# Design review of a minibinder for valine–tRNA ligase

The target was valine–tRNA ligase from Enterobacteriaceae, possibly a single domain of it.

Target sequence: MELLLRGCSADAERRVNENRGFLQTLARLESITVLPADDKGPVSVTKIIDGAELLIPMAGLINKEDELARLAKEVAKIEGEISRIENKLANEGFVGRAPEAVIAKEREKLEGYAEAKAKLIEQQAVIAAL

Starting binder sequence: SLKKALKEAKKEFKEFFKEQRKKYPYPEELDKAILQVFILTPFVLNPPPKVPEKEIKELEKALEELKKEN

Co-folded model of the target and the binder:
């Protein structure tokens, strides 16, 4: 885990430099870097504490390749379910013989899967942009 | 007391982590590691003038209990 600090006072920066090894050991940090106040920094979990910004880069918290692979598997599973329902609803024999409530239930499932897929695709875009 | 203050911070951070994961889906089990960074770092950035050894031991114990609660 990496820690970035932005907006440190001169005293705070000095204390970090003097206690770097101690803080890294206790907090299990691989590095601590003090950023210039105007440095945008990477996408991070960010919180202001005692007037300084503490940034933990998201790239160090998420395995991008593993997360994208996991999301791709979830999308493929949902696409399979969508295809199954779409084929069923496209079958004139089924639609003509099934009770209206059964058809309505299948359409409700399709809407649910479509919403779930849209959320997963949104998550894929967020992770890909890391 | 120190214990009460840590319980209130834990509650505040729980909501904070919930919001962070909506933006970026990092694993929930990392919340405790991130919390530890956010709790420990201020003691280096702006240490109190005198910290009694008793309070240091209470902090260490409370952090250990936090790790065990999940």

All structures and binding outcomes here were computed predictions, and none was tested by experiment.

## Leucine 45 to tryptophan, isoleucine 56 to glutamine

Predicted binding was weaker with these two binder swaps than with the starting design. In helix 2, Leu45 had touched target Ala12, while tryptophan also reached Leu5, Val16, Ile49, Asp50, Ala52 and Leu54. However, binder Ile34 and Phe38 lost target Met1 and Val45, respectively, so the large ring may have shifted the helix. Binder position 56, in helix 3, made no lasting contact either way.

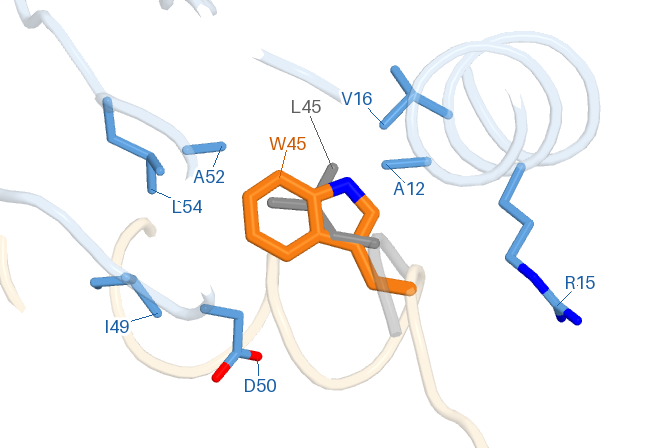
Leucine 45 to tryptophan, with the old side chain gray, the new one orange, and target residues including Ala12, Val16 and Ile49 blue. The close-ups each come from a single predicted structure, whose polar contacts are dashed; the discussion ignores those that don't recur across predictions.

## Phenylalanine 16 to tyrosine; valine 37, proline 42 and valine 44 to isoleucine

This mutant came out behind the starting design in the prediction. In helix 1, Tyr16 hydrogen-bonded to the backbone of target Thr46 and Lys47 but left Val45. In helix 2, Ile37 added target Met1, Ile42 kept target Ile49, and Ile44 traded target Val16 for Asn19 and Phe22. Binder Leu45 lost its backbone hydrogen bond to target Arg15, and binder Phe38 lost target Ile49, which may have outweighed the gains.

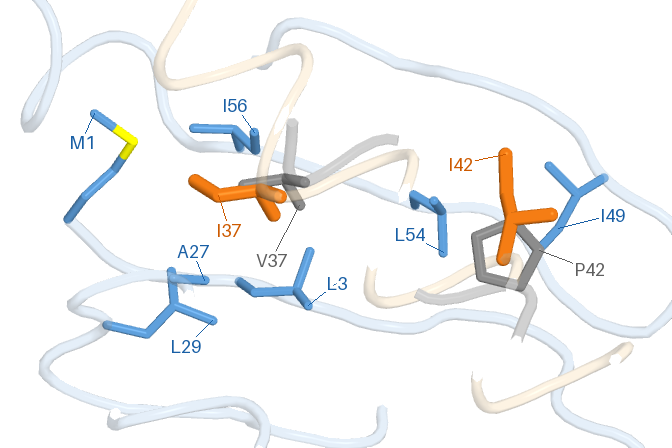
Valine 37 and proline 42 to isoleucine, with target Met1, Leu3, Leu29 and Ile49.

## Glutamine 20 to asparagine, tyrosine 24 to isoleucine, valine 44 to aspartate, leucine 45 to methionine

The predicted effect was strongly negative, and the binder could not be placed reliably. Gln20 had lain against target Val45, Tyr24 against target Val43, Met58 and Val126, and Leu45 against target Ala12. Val44 had sat by target Val16 and Leu23, where burying aspartate's charge would probably be costly, although that swap was not tested alone.

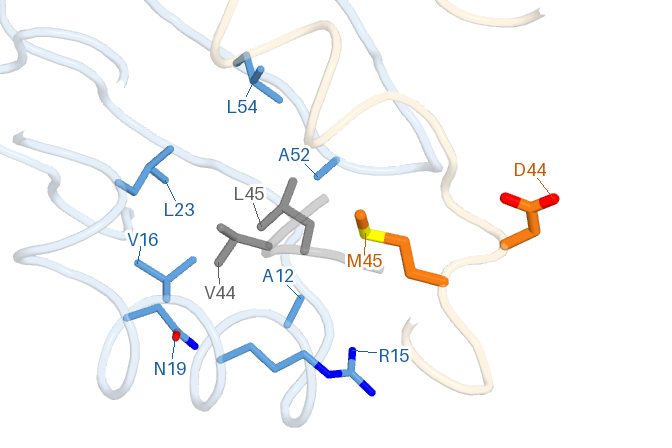
Leucine 45 to methionine and valine 44 to aspartate, laid onto the earlier pose, with target Ala12, Val16 and Leu23.

## Phenylalanine 13 to glutamate, proline 25 to methionine, valine 44 to arginine, proline 47 to aspartate

These swaps were predicted to weaken binding greatly, leaving no trustworthy pose. Charges replaced Phe13 beside target Lys47, Val44 beside target Val16 and Leu23, and Pro47 beside target Arg15. Binder Pro25, in the first loop, had only grazed the target. Lost nonpolar packing was a plausible cause.

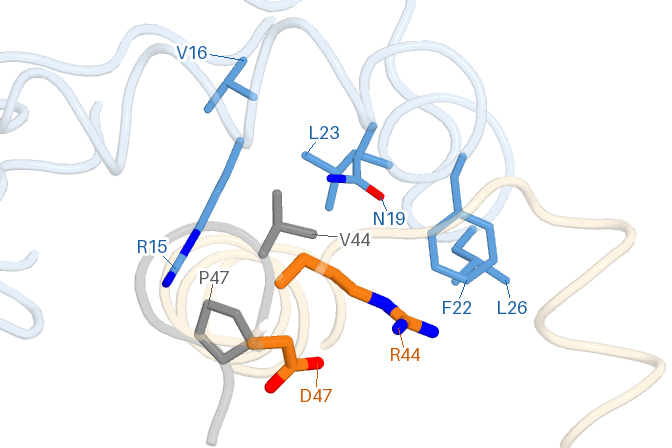
Valine 44 to arginine and proline 47 to aspartate, with target Arg15, Val16 and Leu23.

## Proline 47 to tyrosine, proline 49 to glycine

Predicted binding was stronger, and this mutant became the current lead. Both swaps lay in the loop after helix 2, where Pro47 had rested on target Arg15 and Pro49 had no stable partner. Tyr47 and Gly49 formed backbone hydrogen bonds to target Arg15 and Asn19, respectively, while binder Val44 exchanged target Arg15 for Asn19 and Phe22. Proline restricts the backbone and lacks an amide hydrogen, so replacing the pair may have let the loop settle against the target helix.

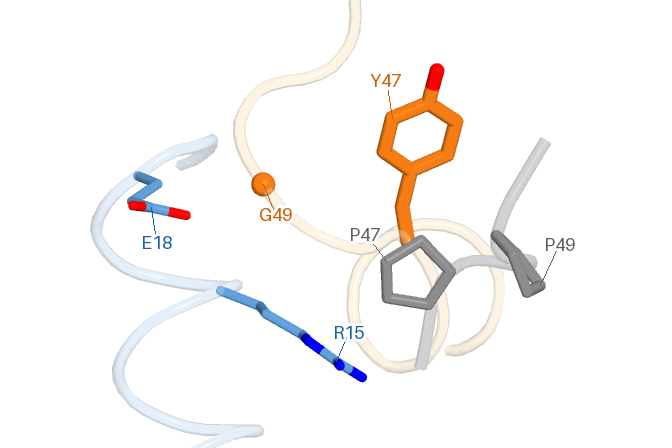
Proline 47 to tyrosine and proline 49 to glycine, with target Arg15 and Glu18.

## Phenylalanine 13 to alanine, tyrosine 24 to tryptophan, alanine 33 to leucine, leucine 40 to phenylalanine

The prediction put this mutant far behind the current lead. Trp24 added target Val126, Leu33 settled on target Met1, and Phe40 kept target Leu26 and Ala27. Alanine, however, lost binder Phe13's contact with target Lys47, and binder Phe38 and Thr41 lost target Val45 and Leu3, respectively. Trimming helix 1 while adding bulk elsewhere may have unseated the binder from the target's strands.

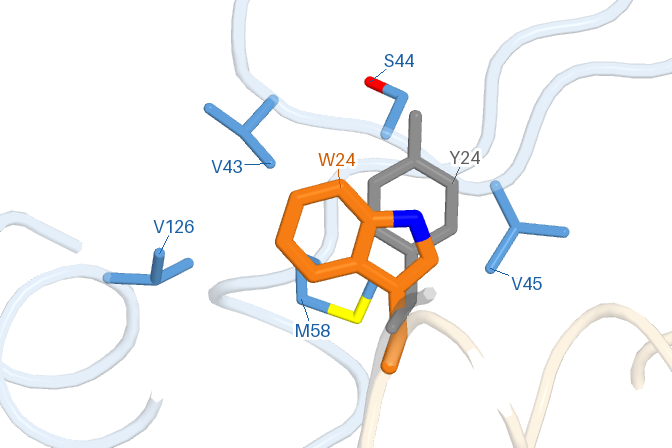
Tyrosine 24 to tryptophan, with target Val43, Met58 and Val126.

## Proline 42 to glutamine, valine 44 to tyrosine, lysine 50 and glutamate 60 to arginine

Together these swaps had a negative predicted effect. Gln42 gained a hydrogen bond to target Asp50, and the arginines changed few contacts. Tyr44 left target Val16 and Phe22 and reached Leu26. In the binder's loop, Tyr47 lost its bond to target Arg15 and Val51 lost target Phe22, suggesting that a ring at 44 crowded this region.

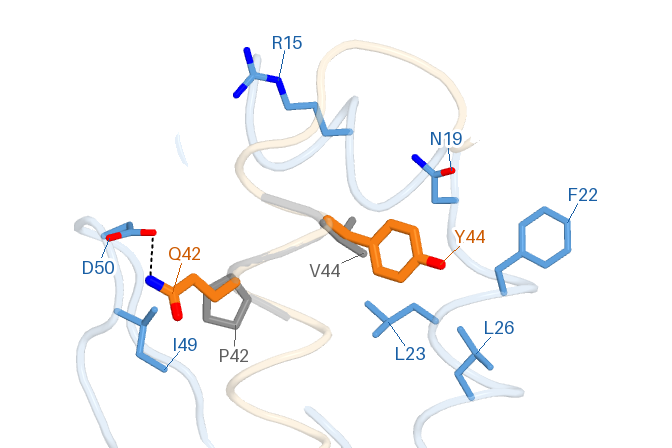
Valine 44 to tyrosine and proline 42 to glutamine, with target Asn19, Leu23 and Asp50.

## Valine 37 to leucine, leucine 40 to valine, valine 44 to glutamate, asparagine 46 to tyrosine

Predicted binding was much weaker after these helix 2 swaps, with no dependable placement. Val37 had contacted target Leu3, Leu29 and Ile56, Leu40 had covered target Leu26 and Ala27, and Asn46 had hydrogen-bonded to target Asp50. A charge at binder position 44 was again a suspect, though never an isolated one.

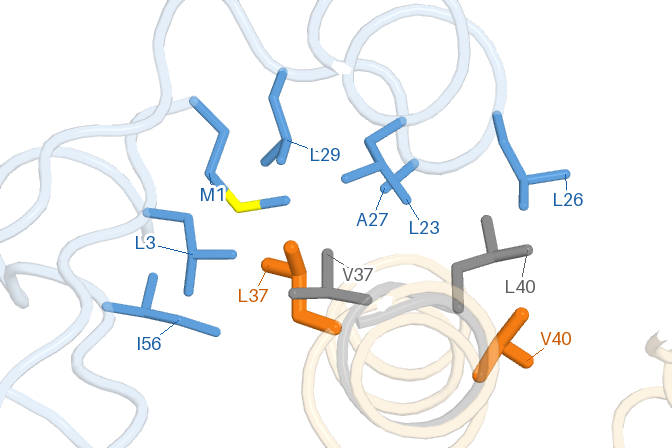
Valine 37 to leucine and leucine 40 to valine, with target Leu3, Leu26 and Leu29.

## Phenylalanine 16 to serine, threonine 41 to asparagine

This pair was predicted to weaken binding sharply, and the pose became uncertain. Phe16 had covered target Val45 and Lys47, while Thr41 had touched target Leu3 and Leu54. Serine lacks the ring and asparagine lacks threonine's methyl group, so both helices probably lost nonpolar contact with the target's strands.

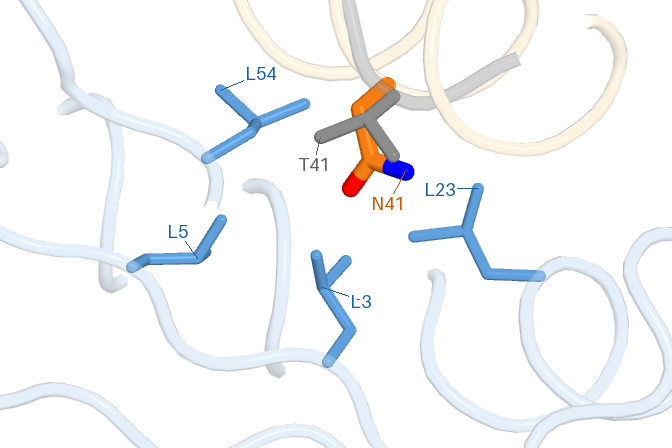
Threonine 41 to asparagine, with target Leu3, Leu5, Leu23 and Leu54.

## Alanine 9 to leucine, glutamate 15 to lysine, isoleucine 56 to glutamine, glutamate 60 to aspartate

This mutant came out ahead in the prediction and became the current lead. Binder positions 9 and 15, in helix 1, had no steady target contact before or after. In helix 3, Gln56 kept target Phe22 and Asp60 kept target Leu26. Binder Tyr26 regained target Leu61, but the contacts otherwise left the gain unexplained.

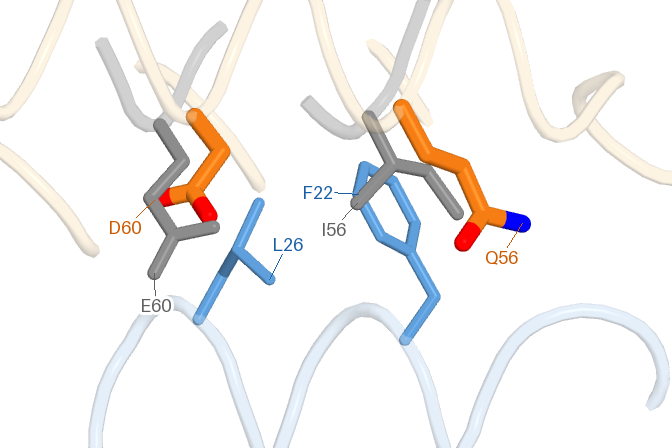
Isoleucine 56 to glutamine and glutamate 60 to aspartate, with target Phe22 and Leu26.

## Proline 25 to lysine, proline 27 to leucine, isoleucine 34 to tyrosine, phenylalanine 38 to serine

The predicted effect was large and negative, and no reliable complex emerged. In helix 2, Phe38 had spanned target Val45, Lys47, Leu54 and Ile56, a surface serine was unlikely to cover. Enlarging binder Ile34 beside target Ile56, or loosening the first loop by removing its prolines, may also have contributed.

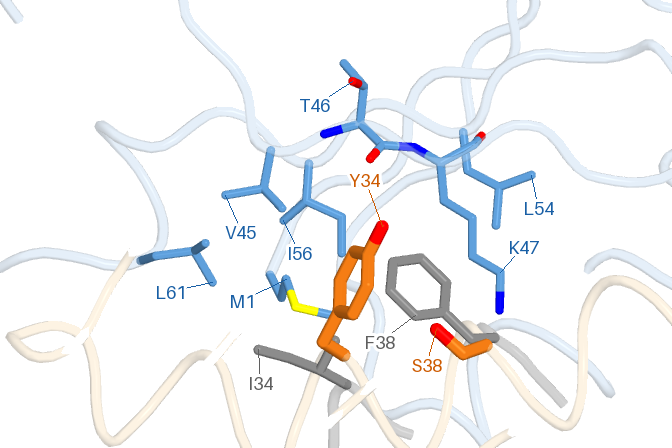
Isoleucine 34 to tyrosine and phenylalanine 38 to serine, with target Val45, Lys47, Leu54 and Ile56.

## Leucine 30 to alanine, leucine 40 to lysine, valine 51 to isoleucine, aspartate 60 to glutamate

These swaps were predicted to strengthen binding, and all passed into the current lead. In helix 2, Lys40 kept leucine's contacts with target Leu26 and Ala27 and added a hydrogen bond to that Leu26's backbone. Lysine can do both because its hydrocarbon stem ends in an amine. In the loop, Ile51 added packing against target Asn19, while the restored Glu60 met target Phe22 instead of Leu26. Ala30 largely released target Leu61, which binder Ile34 picked up. No single swap could be credited.

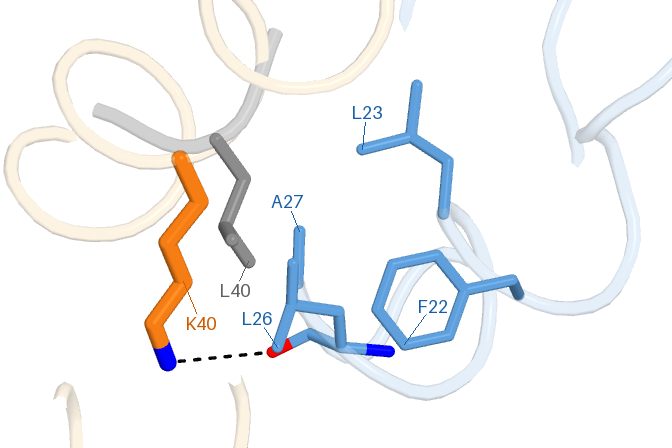
Leucine 40 to lysine, with target Phe22, Leu23, Leu26 and Ala27.

## Glutamine 20 to isoleucine, lysine 40 to leucine, tyrosine 47 to arginine, glycine 49 to proline

Predicted binding was far weaker than the current lead's. Restoring Leu40 removed the hydrogen bond to target Leu26, and binder Glu60 lost target Phe22. Ile20 still touched target Val45, and Arg47 and Pro49 kept the loop's backbone bonds. The missing bond and a stiffer loop may have mattered, but the contact changes were small for such a drop.

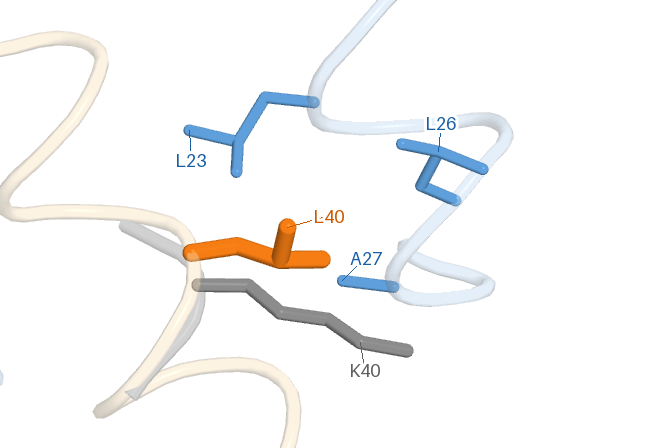
Lysine 40 to leucine, with target Leu23, Leu26 and Ala27.

## Glutamine 20 to isoleucine, alanine 33 to valine, phenylalanine 38 to methionine, threonine 41 to valine

This combination fell far behind in the prediction. Met38 held target Lys47 and Leu54 but lost Val45, Ile49 and Ile56, and binder Val41 touched target Ile49 instead of Leu54. Ile20 kept target Val45, and Val33 closed in on target Met1. A flexible chain probably could not replace the broad ring at binder position 38.

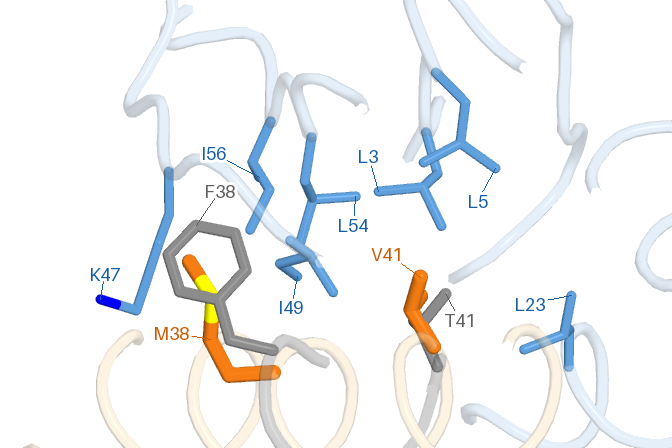
Phenylalanine 38 to methionine and threonine 41 to valine, with target Lys47, Ile49 and Leu54.

## Phenylalanine 13 to isoleucine, proline 25 to arginine, leucine 45 to phenylalanine, tyrosine 47 to tryptophan

The effect on predicted binding was negative. Phe45 gained target Cys8, Ala12, Val16 and Ala52, and both it and Trp47 kept their backbone bonds to target Arg15. Ile13 lost target Lys47, and Arg25 lost target Ile127. As with tryptophan earlier, extra contacts at binder position 45 apparently did not offset losses elsewhere.

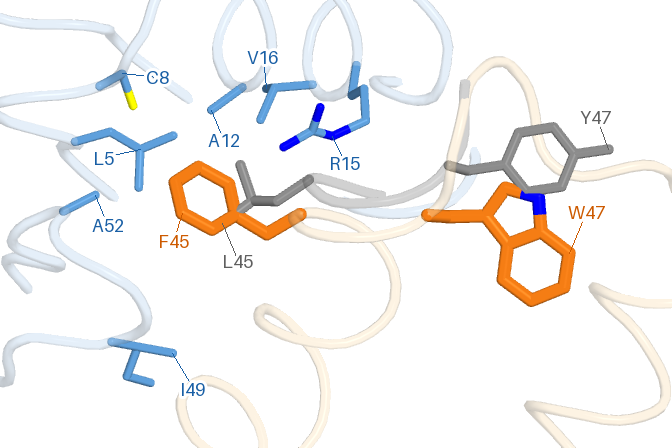
Leucine 45 to phenylalanine and tyrosine 47 to tryptophan, with target Cys8, Ala12, Arg15 and Val16.

## Tyrosine 26 to leucine, proline 48 to alanine, isoleucine 51 to leucine, glutamine 56 to arginine

Much weaker binding was predicted for this mutant. Binder Leu26 lost tyrosine's reach to target Leu61 and Ile62, while Arg56 kept target Phe22. In the second loop, Ala48 and Leu51 made no lasting contact, and the backbone bonds from binder positions 47, 49 and 51 to target Arg15 and Asn19 disappeared. The loop's shape may have depended on Pro48, a beta-branched residue at 51, or both.

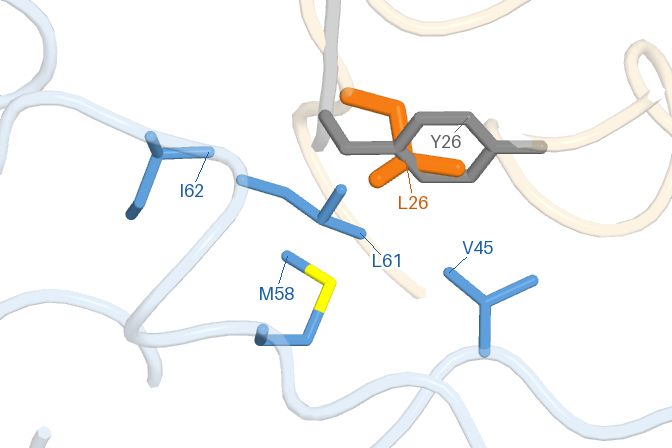
Tyrosine 26 to leucine, with target Val45, Met58, Leu61 and Ile62.

## Alanine 33 to lysine, glutamate 60 to glutamine

Predicted binding was essentially unchanged, so the current lead stayed. Lys33 rested on target Met1, which alanine had only brushed, and Gln60 kept target Phe22. Binder Phe16 lost target Thr46. The negative charge at binder position 60 seemed dispensable.

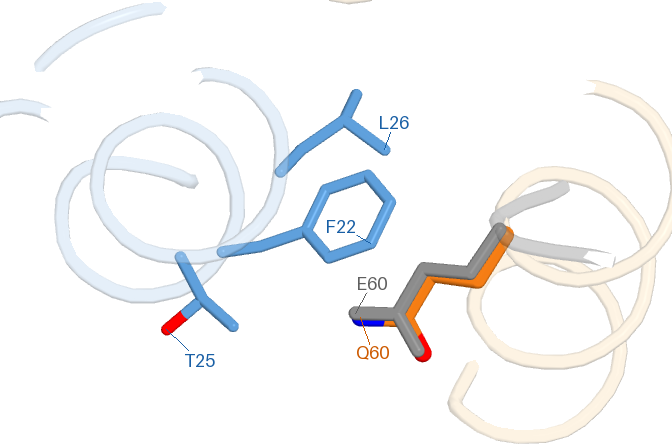
Glutamate 60 to glutamine, with target Phe22, Thr25 and Leu26.

## Threonine 41 to lysine, asparagine 46 to glutamate, tyrosine 47 and leucine 59 to glycine

These swaps were predicted to weaken binding severely and gave no credible pose. Thr41 had touched target Leu54, an unfavorable neighbor for a charge, and Asn46 had bonded to target Asp50, which could repel glutamate. The glycines may have loosened the loop at target Arg15 and helix 3 at target Phe22.

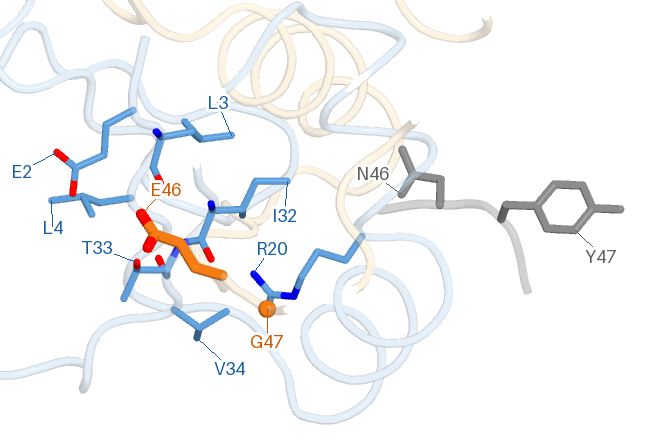
Asparagine 46 to glutamate and tyrosine 47 to glycine, laid onto the earlier pose, with target Glu2, Leu3, Arg20 and Ile32.

## The final design

The best design was the lead that introduced Lys40, and its predicted binding was far stronger than the start's, with a confidently modelled interface. It carried alanine 9 to leucine, glutamate 15 to lysine, leucine 30 to alanine, leucine 40 to lysine, proline 47 to tyrosine, proline 49 to glycine, valine 51 to isoleucine and isoleucine 56 to glutamine.

Final binder sequence: SLKKALKELKKEFKKFFKEQRKKYPYPEEADKAILQVFIKTPFVLNYPGKIPEKEQKELEKALEELKKEN

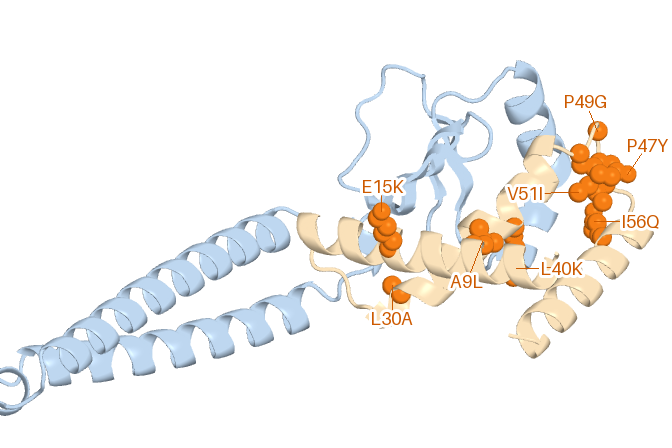
The final complex, with the target pale blue, the binder pale orange and side chains that differ from the start as orange spheres.

## What this target wants from a binder

Every mutant combined swaps, so these preferences were inferred. The predictions favored aromatic cover of the target's strands around Val45, Lys47, Leu54 and Ile56, from binder Phe13, Phe16 and Phe38. Binder Ile34, Val37 and a compact Thr41 filled in alongside, and Tyr24 and Tyr26 extended the cover to target Met58.

Along the target helix from Arg15 to Ala27, they favored a small nonpolar residue at binder position 44 and a lysine at 40 that could both pack and hydrogen-bond. They also favored a binder loop of Tyr47, Pro48, Gly49 and Ile51, with backbone bonds to target Arg15 and Asn19. Binder Asn46 bonded to target Asp50, and helix 3 covered target Phe22 and Leu26.

The predictions argued against a charge or extra bulk at binder position 44, large rings at 45, prolines at 47 and 49, and non-aromatic replacements at 13, 16, 26 or 38. They favored new contacts mainly when the aromatic packing and the loop's backbone bonds stayed intact.